User: How can a nanobody grip a surface where greasy side chains lie among charged ones, burying the hydrocarbon without leaving a charge stranded? The target is a bacterial GIY-YIG nuclease family protein.

Target: MALKSEVILLTHRLKKSENLTKSEQFQTYQLYIKISHDLFLTIGQLGQFCFPAGLYIYTGSAKRSMDKRLTRHLAPNKKLRWHIDYLLNNPCAKIIDIKKYKATECQVNAGTNGRIIVPGFGASDCRAGCGSHLKYCSLQQEC

Starting nanobody: EVQLVESGGGVVQPGGSLRLSCVASRITYSSYRMAWYRQTPGNQRDWLATILLSGWTTYADSVKGRFTVSRDNAKNTVYLQMNSLRPEDTALYYCRDDINDYWGQGTLVTVSS

Folding the sequences together gives this model.
Amino acid sequence: MALKSEVILLTHRLKKSENLTKSEQFQTYQLYIKISHDLFLTIGQLGQFCFPAGLYIYTGSAKRSMDKRLTRHLAPNKKLRWHIDYLLNNPCAKIIDIKKYKATECQVNAGTNGRIIVPGFGASDCRAGCGSHLKYCSLQQEC
Amino acid sequence: EVQLVESGGGVVQPGGSLRLSCVASRITYSSYRMAWYRQTPGNQRDWLATILLSGWTTYADSVKGRFTVSRDNAKNTVYLQMNSLRPEDTALYYCRDDINDYWGQGTLVTVSS
């Protein structure tokens, strides 16, 4: 029962985000990440954070070899390089879908609703003042 | 609580094709992320392909261009279309629900001349 409701909500969200695709060359992606249980994690030098269970949307960019980058995010047992690696290293945090965008990383992230759990996540090079490139919402709520 | 059942394996000549199916045992079940793996005796399972709920796919280099994963969410079924089969594709093929960590029992594919 809960899984069916989660699928319906996530399907609606995924369809909504498809309307954001605009130009000729994809440079930006979003990872839709389900966290199955509340987690307490260290995220590189940002510190330690509690991640409530639910849906997380990570916005990143890749100028070359985007599909190889996305395949790396799905792979287990990666060397920890980026903030997102610290999250995905935990088996309770799993990518459930991916969307690509032609708009810039900051433009896509600014249009993504959700609460900031980890200030500065994925935003070390951001000059747009995004606060975080990881947004949280419950699977039972739209972002 | 959910069982995954692979089918469609068999014996085929090199260059041939097979279509594998992976069916979840419960009709209301939906999996966000499904994958295909294969295994030869004495070796670990090798990842082949992943498909997400929306249909986004990625493939291991060894099968890219020859294998295609697809899904029918209304039937809780994931497919692996295998074309241009080679003797080295002989293996036990598994589907996996990568989110809930369920594995099927496997279906045997034998490619022999």
């Amino acid at each position: 029962m809960a899984l069916k409701s989660e699928v319906i909500l996530l399907t609606h969200r995924l369809k909504k985000s498809e309307n954001l695709t605009k130009s000729e060359q994809f440079q930006t992606y979003q990872l839709y990440i389900k966290i199955s249980h509340d987690l307490f994690l260290t995220i590189g030098q940002l510190g330690q954070f509690c991640f409530p269970a639910g849906l997380y949307i990570y916005t990143g960019s890749a100028k070359r070899s985007m599909d190889k980058r996305l395949t790396r995010h799905l792979a287990p047992n990666k060397k920890l390089r980026w903030h997102i690696d610290y999250l995905l290293n935990n088996p309770c945090a799993k990518i459930i879908d991916i969307k690509k965008y032609k708009a810039t990383e900051c433009q896509v992230n600014a249009g993504t609703n959700g609460r900031i759990i980890v200030p500065g996540f994925g935003a070390s090079d951001c000059r747009a003042g995004c606060g975080s490139h990881l947004k949280y919402c419950s699977l039972q709520q739209e972002c | 609580e959910v069982q995954l059942v692979e089918s469609g394996g068999g014996v085929v000549q090199p260059g041939g094709s097979l279509r594998l199916s992976c069916v979840a045992s419960r009709i209301t079940y939906s999996s966000y992320r499904m994958a295909w793996y294969r295994q030869t005796p004495g070796n670990q399972r090798d990842w082949l392909a992943t498909i997400l709920l929306s249909g986004w796919t990625t493939y291991a280099d060894s099968v890219k261009g020859r294998f295609t994963v697809s899904r029918d969410n209304a039937k809780n079924t994931v497919y692996l279309q295998m074309n241009s089969l080679r003797p080295e594709d002989t293996a036990l093929y598994y589907c996996r629900d990568d989110i809930n960590d369920y594995w099927g029992q496997g279906t045997l594919v034998t490619v022999s001349s």

Model: It has to combine close packing with well-placed polar partners. All structures and outcomes here are computed, and none has been tested by experiment. Numbering is sequential along each chain, with no antibody scheme.

The site spans the target's strand from Lys94 to Ile98 and a helix bearing Thr71 and Leu74. Each mutant of the nanobody is compared with the parent sequence, the best so far, and replaces it only if predicted to be better.

User: Briefly: arginine 33 to methionine plus threonine 58 to lysine, and binding?

Model: Predicted to be greatly impaired, with no reliable pose. In the parent, Arg33 of CDR1 rests on target Leu74 and hydrogen-bonds to the target's Ile95 backbone, which methionine's side chain cannot do. Thr58 of CDR2 bonds to target Thr71, where lysine may be too long.

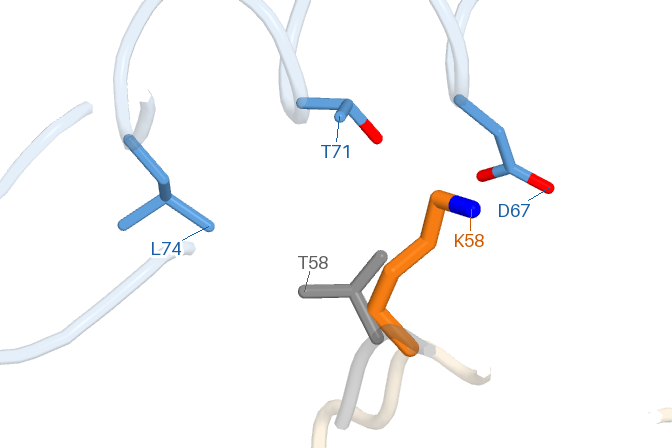
Threonine 58 to lysine near target Asp67, Thr71 and Leu74, with the old side chain gray, the new one orange and target residues blue. The close-ups each come from a single predicted structure, whose polar contacts are dashed; the discussion ignores those that don't recur across predictions.

User: Do arginine 33 to aspartate, leucine 52 to isoleucine, leucine 53 to isoleucine and tryptophan 56 to isoleucine make a better or worse binder?

Model: A far worse one, the prediction says, with no credible placement. The charge at 33 reverses while CDR2 is reshaped, including Leu52, which lies against target Asp97 and Ile98, and Trp56, which covers target Leu70, Leu74 and Ile98. No single substitution can be blamed.

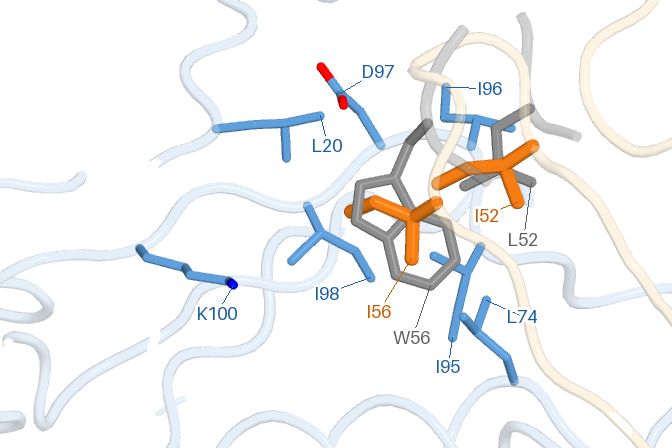
Tryptophan 56 and leucine 52, each to isoleucine, near target Leu74, Asp97 and Ile98.

User: What happens with leucine 53 to glutamine and serine 54 to proline?

Model: Predicted binding deteriorates. Proline lacks the hydroxyl with which Ser54 bonds to target Asp97, and Gln53 gives up leucine's faint contacts. The nanobody shifts, losing its hydrogen bond to target Thr71 and a backbone bond to target Lys94.

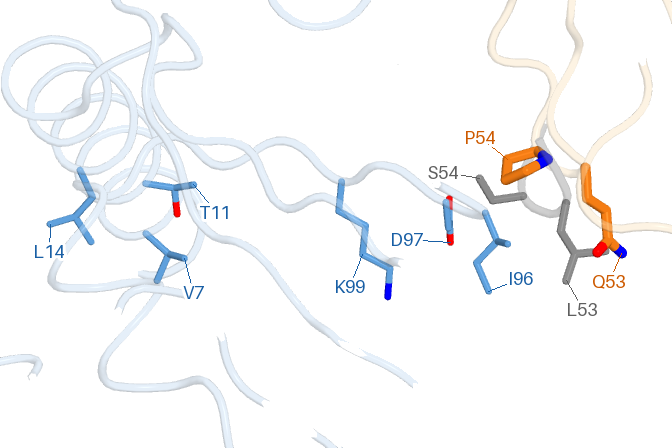
Serine 54 to proline and leucine 53 to glutamine near target Ile96 and Asp97.

User: True or false: with arginine 33 to phenylalanine and aspartate 101 to threonine, it binds less well than the parent sequence.

Model: True, it is expected to bind far less well, and no dependable pose emerges. Phenylalanine cannot supply arginine's hydrogen bond, and threonine cannot reproduce the salt bridge from Asp101 of CDR3 to target Lys94. Either loss could matter.

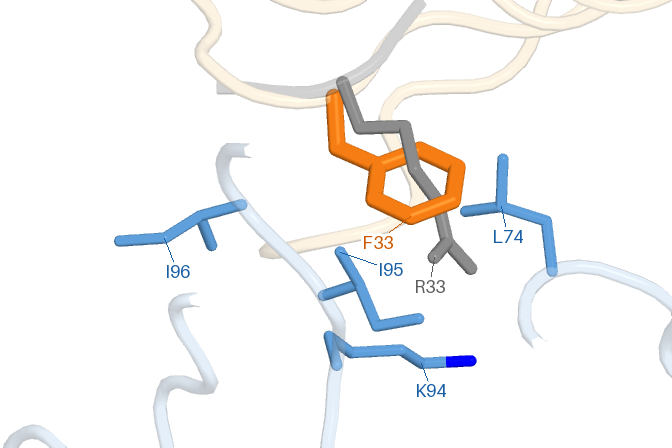
Arginine 33 to phenylalanine near target Leu74, Lys94 and Ile95.

User: Give me a call on serine 30 to threonine with tyrosine 32 to histidine: keep, cut or indifferent?

Model: Indifferent; predicted binding is about flat, so the parent stays. Position 30 in CDR1 makes no lasting contact either way. His32 still leans on target Ile96 but loses tyrosine's hydrogen bond to target Glu6, suggesting that bond is dispensable.

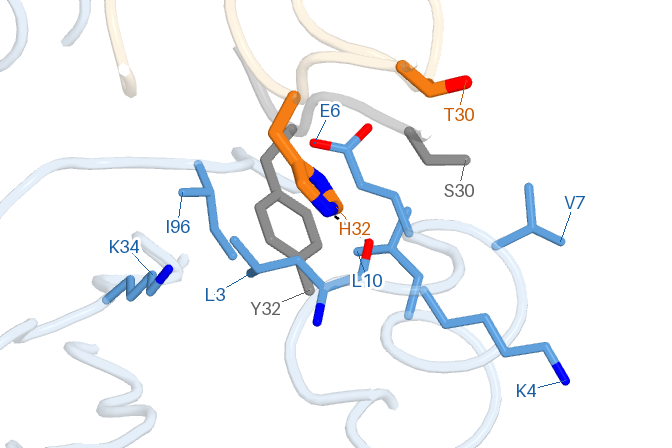
Tyrosine 32 to histidine and serine 30 to threonine near target Glu6 and Ile96.

User: Do serine 30 to proline and serine 31 to proline disrupt association?

Model: No, modelled association is promoted, and this becomes the parent sequence. Neither position touches the target steadily, before or after, so contacts don't explain it. Proline restricts the backbone and may hold CDR1 in a useful shape.

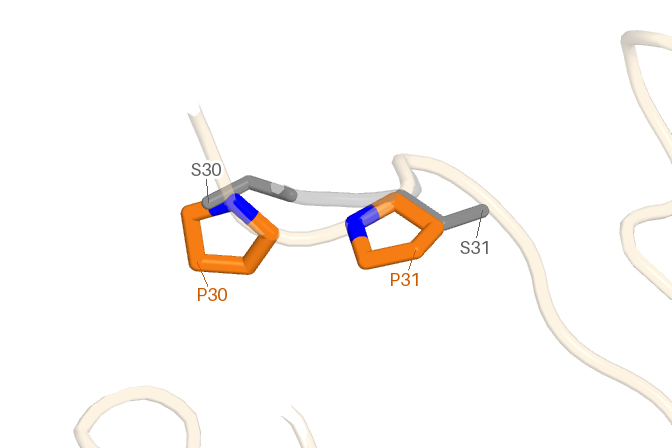
Serines 30 and 31 to proline, the old binder laid onto the new pose, with no target residue near enough to draw.

User: Briefly: tyrosine 32 to aspartate plus leucine 53 to threonine?

Model: That impairs predicted binding. Asp32 still meets target Ile96, but a carboxylate is probably a poor partner for hydrocarbon. Thr53 also loses leucine's light touch on target Ile96 and Asp97.

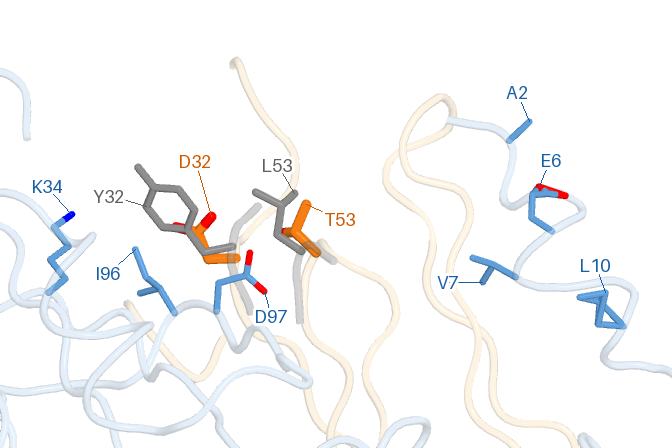
Tyrosine 32 to aspartate and leucine 53 to threonine near target Glu6, Ile96 and Asp97.

User: Better or worse with tyrosine 32 to tryptophan and threonine 58 to lysine?

Model: Much worse in the prediction, which finds no trustworthy pose. Larger side chains replace those against target Ile96 and Thr71, so crowding is plausible. Both mutants with Lys58 fare badly, though neither tests it alone.

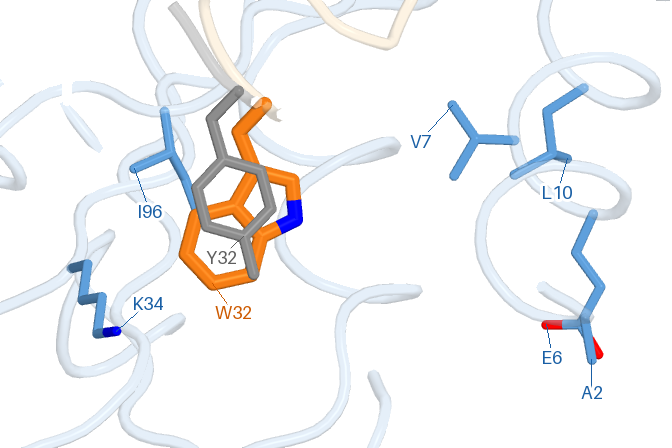
Tyrosine 32 to tryptophan near target Glu6, Leu10 and Ile96.

User: What happens with tyrosine 32 to methionine and serine 54 to tyrosine?

Model: Predicted binding deteriorates sharply. Met32 adds target Leu10 and Leu14 to its Ile96 contact, while Tyr54 abandons serine's bonds to target Asp97 for target Leu14, Lys15 and Lys16. CDR3 loses its backbone bonds to target Lys94. The new packing apparently cannot make up for these losses.

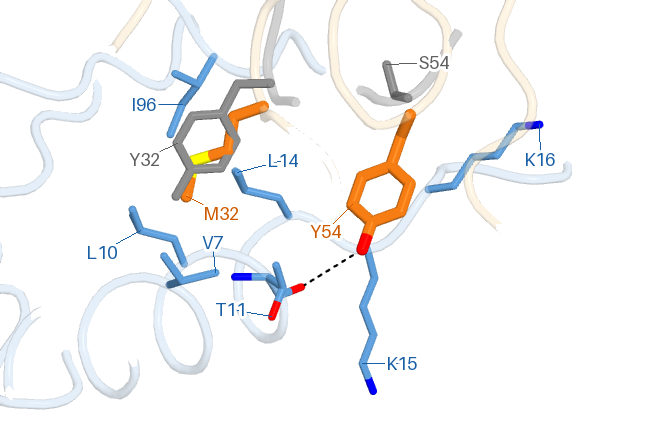
Tyrosine 32 to methionine and serine 54 to tyrosine near target Leu10, Leu14, Lys15 and Ile96.

User: True or false: leucine 52 to histidine with leucine 53 to tyrosine weakens binding.

Model: True, and the predicted drop is large, leaving the placement uncertain. Leu52 fits against target Asp97 and Ile98, where a polar ring may sit badly. Tyr53 adds bulk where leucine only grazes the strand.

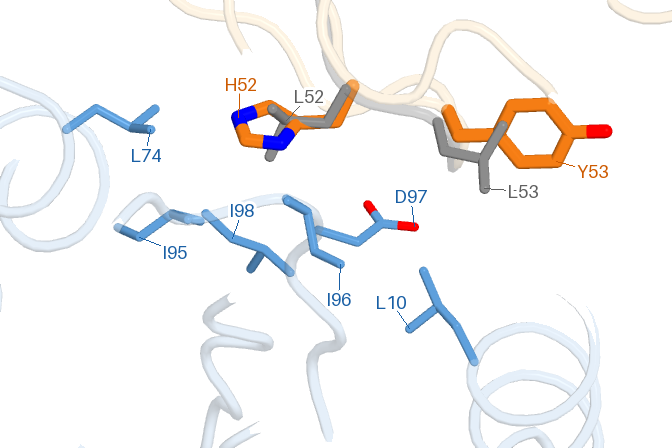
Leucine 52 to histidine and leucine 53 to tyrosine, laid onto the parent's pose, near target Ile96, Asp97 and Ile98.

User: Your call on tyrosine 29 to methionine, tyrosine 32 to phenylalanine, arginine 33 to histidine and threonine 58 to tyrosine?

Model: Cut; predicted binding worsens greatly, with no convincing pose. Tyr29 of CDR1 has no steady contact to lose, and Phe32 retains a ring. Likelier causes are histidine's shorter reach toward target Ile95 and tyrosine's bulk beside target Thr71.

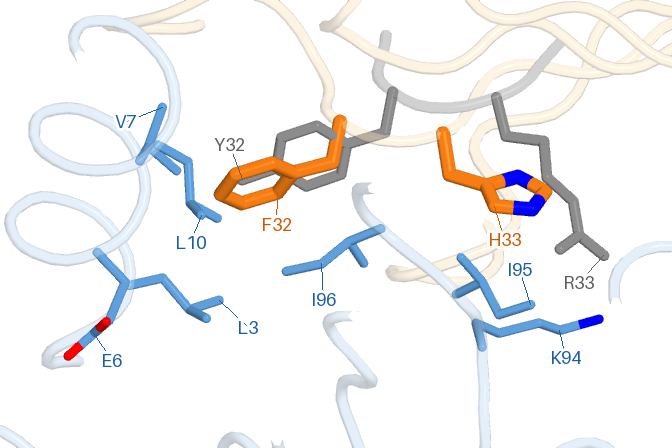
Tyrosine 32 to phenylalanine and arginine 33 to histidine near target Lys94, Ile95 and Ile96.

User: Do tyrosine 29 to glutamate and leucine 53 to serine disrupt association?

Model: No, modelled association is essentially unaffected, and the parent stays. Glu29 gains a salt bridge to target Lys34, and Ser53 a hydrogen bond to target Asp97. Such bonds may barely repay the cost of displacing water.

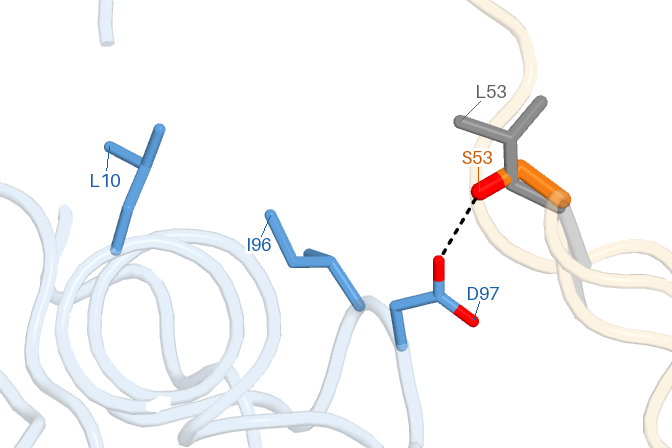
Leucine 53 to serine near target Leu10, Ile96 and Asp97.

User: Briefly: tyrosine 29 to tryptophan plus leucine 53 to threonine?

Model: Expected to impair binding. Position 29 stays unengaged, and Thr53 brushes target Ile96 and Asp97 much as leucine does, so the contacts offer no explanation.

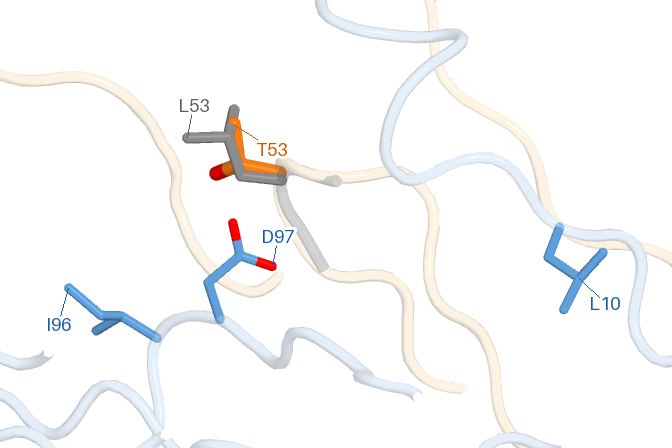
Leucine 53 to threonine near target Leu10, Ile96 and Asp97.

User: Better or worse with tyrosine 32 to isoleucine and tryptophan 56 to leucine?

Model: Far worse, as computed. Ile32 keeps target Ile96, while Leu56 holds target Ile98 but lets go of the helix. The damage may lie in neighboring changes: binder Leu52 slips off target Ile98, and Ser54 loses its side-chain bond to target Asp97.

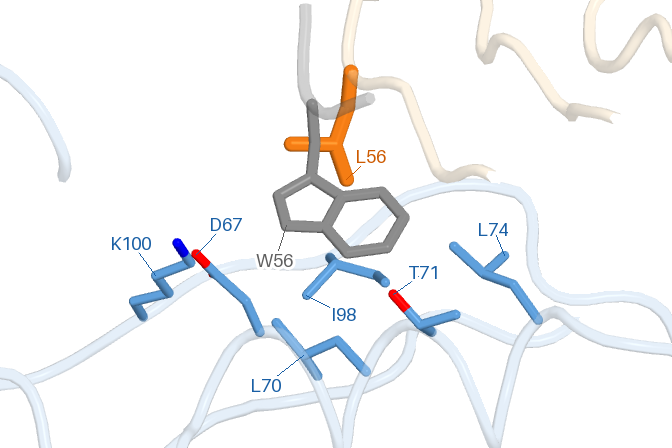
Tryptophan 56 to leucine near target Leu70, Leu74 and Ile98.

User: What happens with leucine 52 to tyrosine, leucine 53 to glycine, serine 54 to proline and threonine 58 to valine?

Model: Predicted binding falls steeply, and no pose is well supported. The hydroxyls that bond to target Asp97 and Thr71 disappear, and a large ring replaces the leucine facing target Ile98. Their effects cannot be separated.

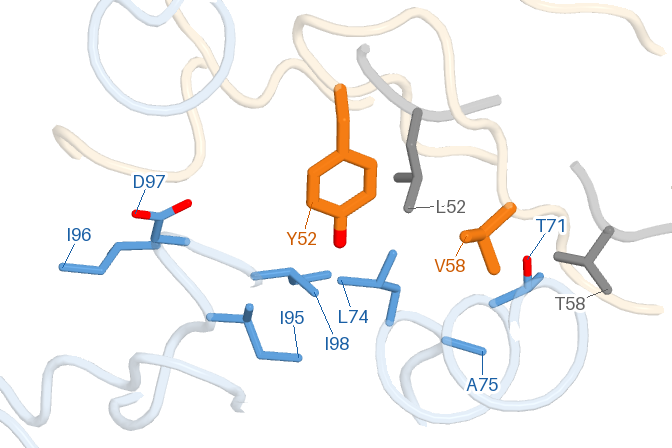
Leucine 52 to tyrosine and threonine 58 to valine near target Thr71, Asp97 and Ile98.

User: True or false: tyrosine 32 to leucine with threonine 58 to glycine weakens binding.

Model: False; it is predicted to bind better and becomes the parent sequence. Leu32 keeps a hydrocarbon contact with target Ile96. Gly58 gives up the bond to target Thr71, perhaps leaving room for the interface to resettle.

Binder Arg33 trades packing against target Leu74 for a hydrogen bond to its backbone, and lies along target Lys94 despite their like charges. CDR3's backbone bonds to that lysine vanish, so they seem expendable.

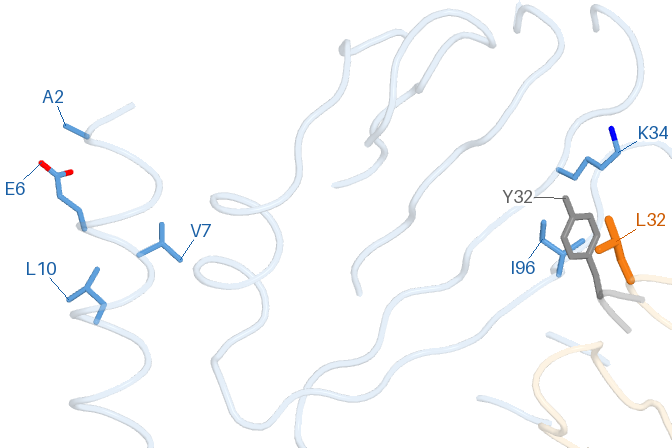
Tyrosine 32 to leucine near target Val7, Leu10 and Ile96.

User: Your call on tyrosine 29 to glutamate, tryptophan 56 to isoleucine, isoleucine 99 to valine and asparagine 100 to arginine?

Model: Keep; predicted binding improves, and all four carry forward. Ile56 retains only target Ile98, so tryptophan's reach to the helix appears unnecessary here. In CDR3, Val99 keeps target Lys34 but releases Lys94 and Ile96, while binder Asp98 settles against target Lys94. Positions 29 and 100 make no steady contact, and the source of the gain is unclear.

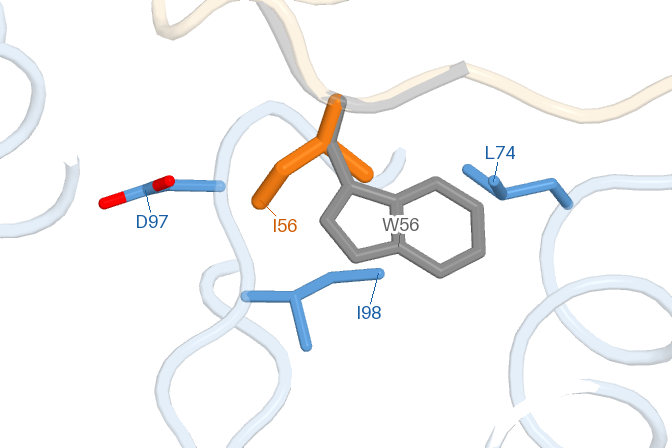
Tryptophan 56 to isoleucine, the old binder laid onto the new pose, near target Leu74, Asp97 and Ile98.

User: Which design is best overall?

Model: That one, which is predicted to be far better than the start and has a confidently modelled interface. It carries Glu29, Pro30, Pro31, Leu32, Ile56, Gly58, Val99 and Arg100.

Its sequence: EVQLVESGGGVVQPGGSLRLSCVASRITEPPLRMAWYRQTPGNQRDWLATILLSGITGYADSVKGRFTVSRDNAKNTVYLQMNSLRPEDTALYYCRDDVRDYWGQGTLVTVSS

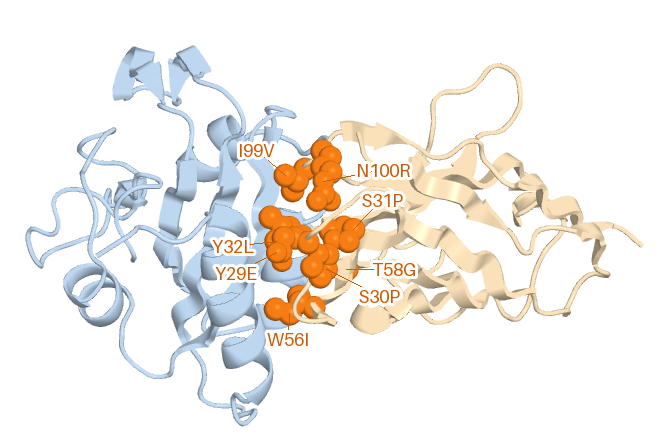
The final complex, target pale blue and binder pale orange, with side chains that differ from the start as orange spheres.

User: So what does this target want from a binder?

Model: The predictions favor hydrocarbon against its strand, secured by a few hydrogen bonds. Binder Leu52 is central, touching target Leu74 and Ile95 through Ile98, flanked by Leu32 on target Ile96 and Ile56 on target Ile98. Binder Arg33 supplies a long donor to the target's Leu74 and Ile95 backbone, and Ser54 a small hydroxyl for target Asp97. At the edges, framework Trp47 covers target Ala75 and Pro76, and CDR3 rests on target Lys34 and Lys94.

They also favor prolines at binder positions 30 and 31 and, alongside Leu32, glycine at 58. They argue against replacing Arg33, Leu52 or Ser54, putting bulk at 58, or placing an acid at 32. Since every mutant combines substitutions, each of these preferences is an inference.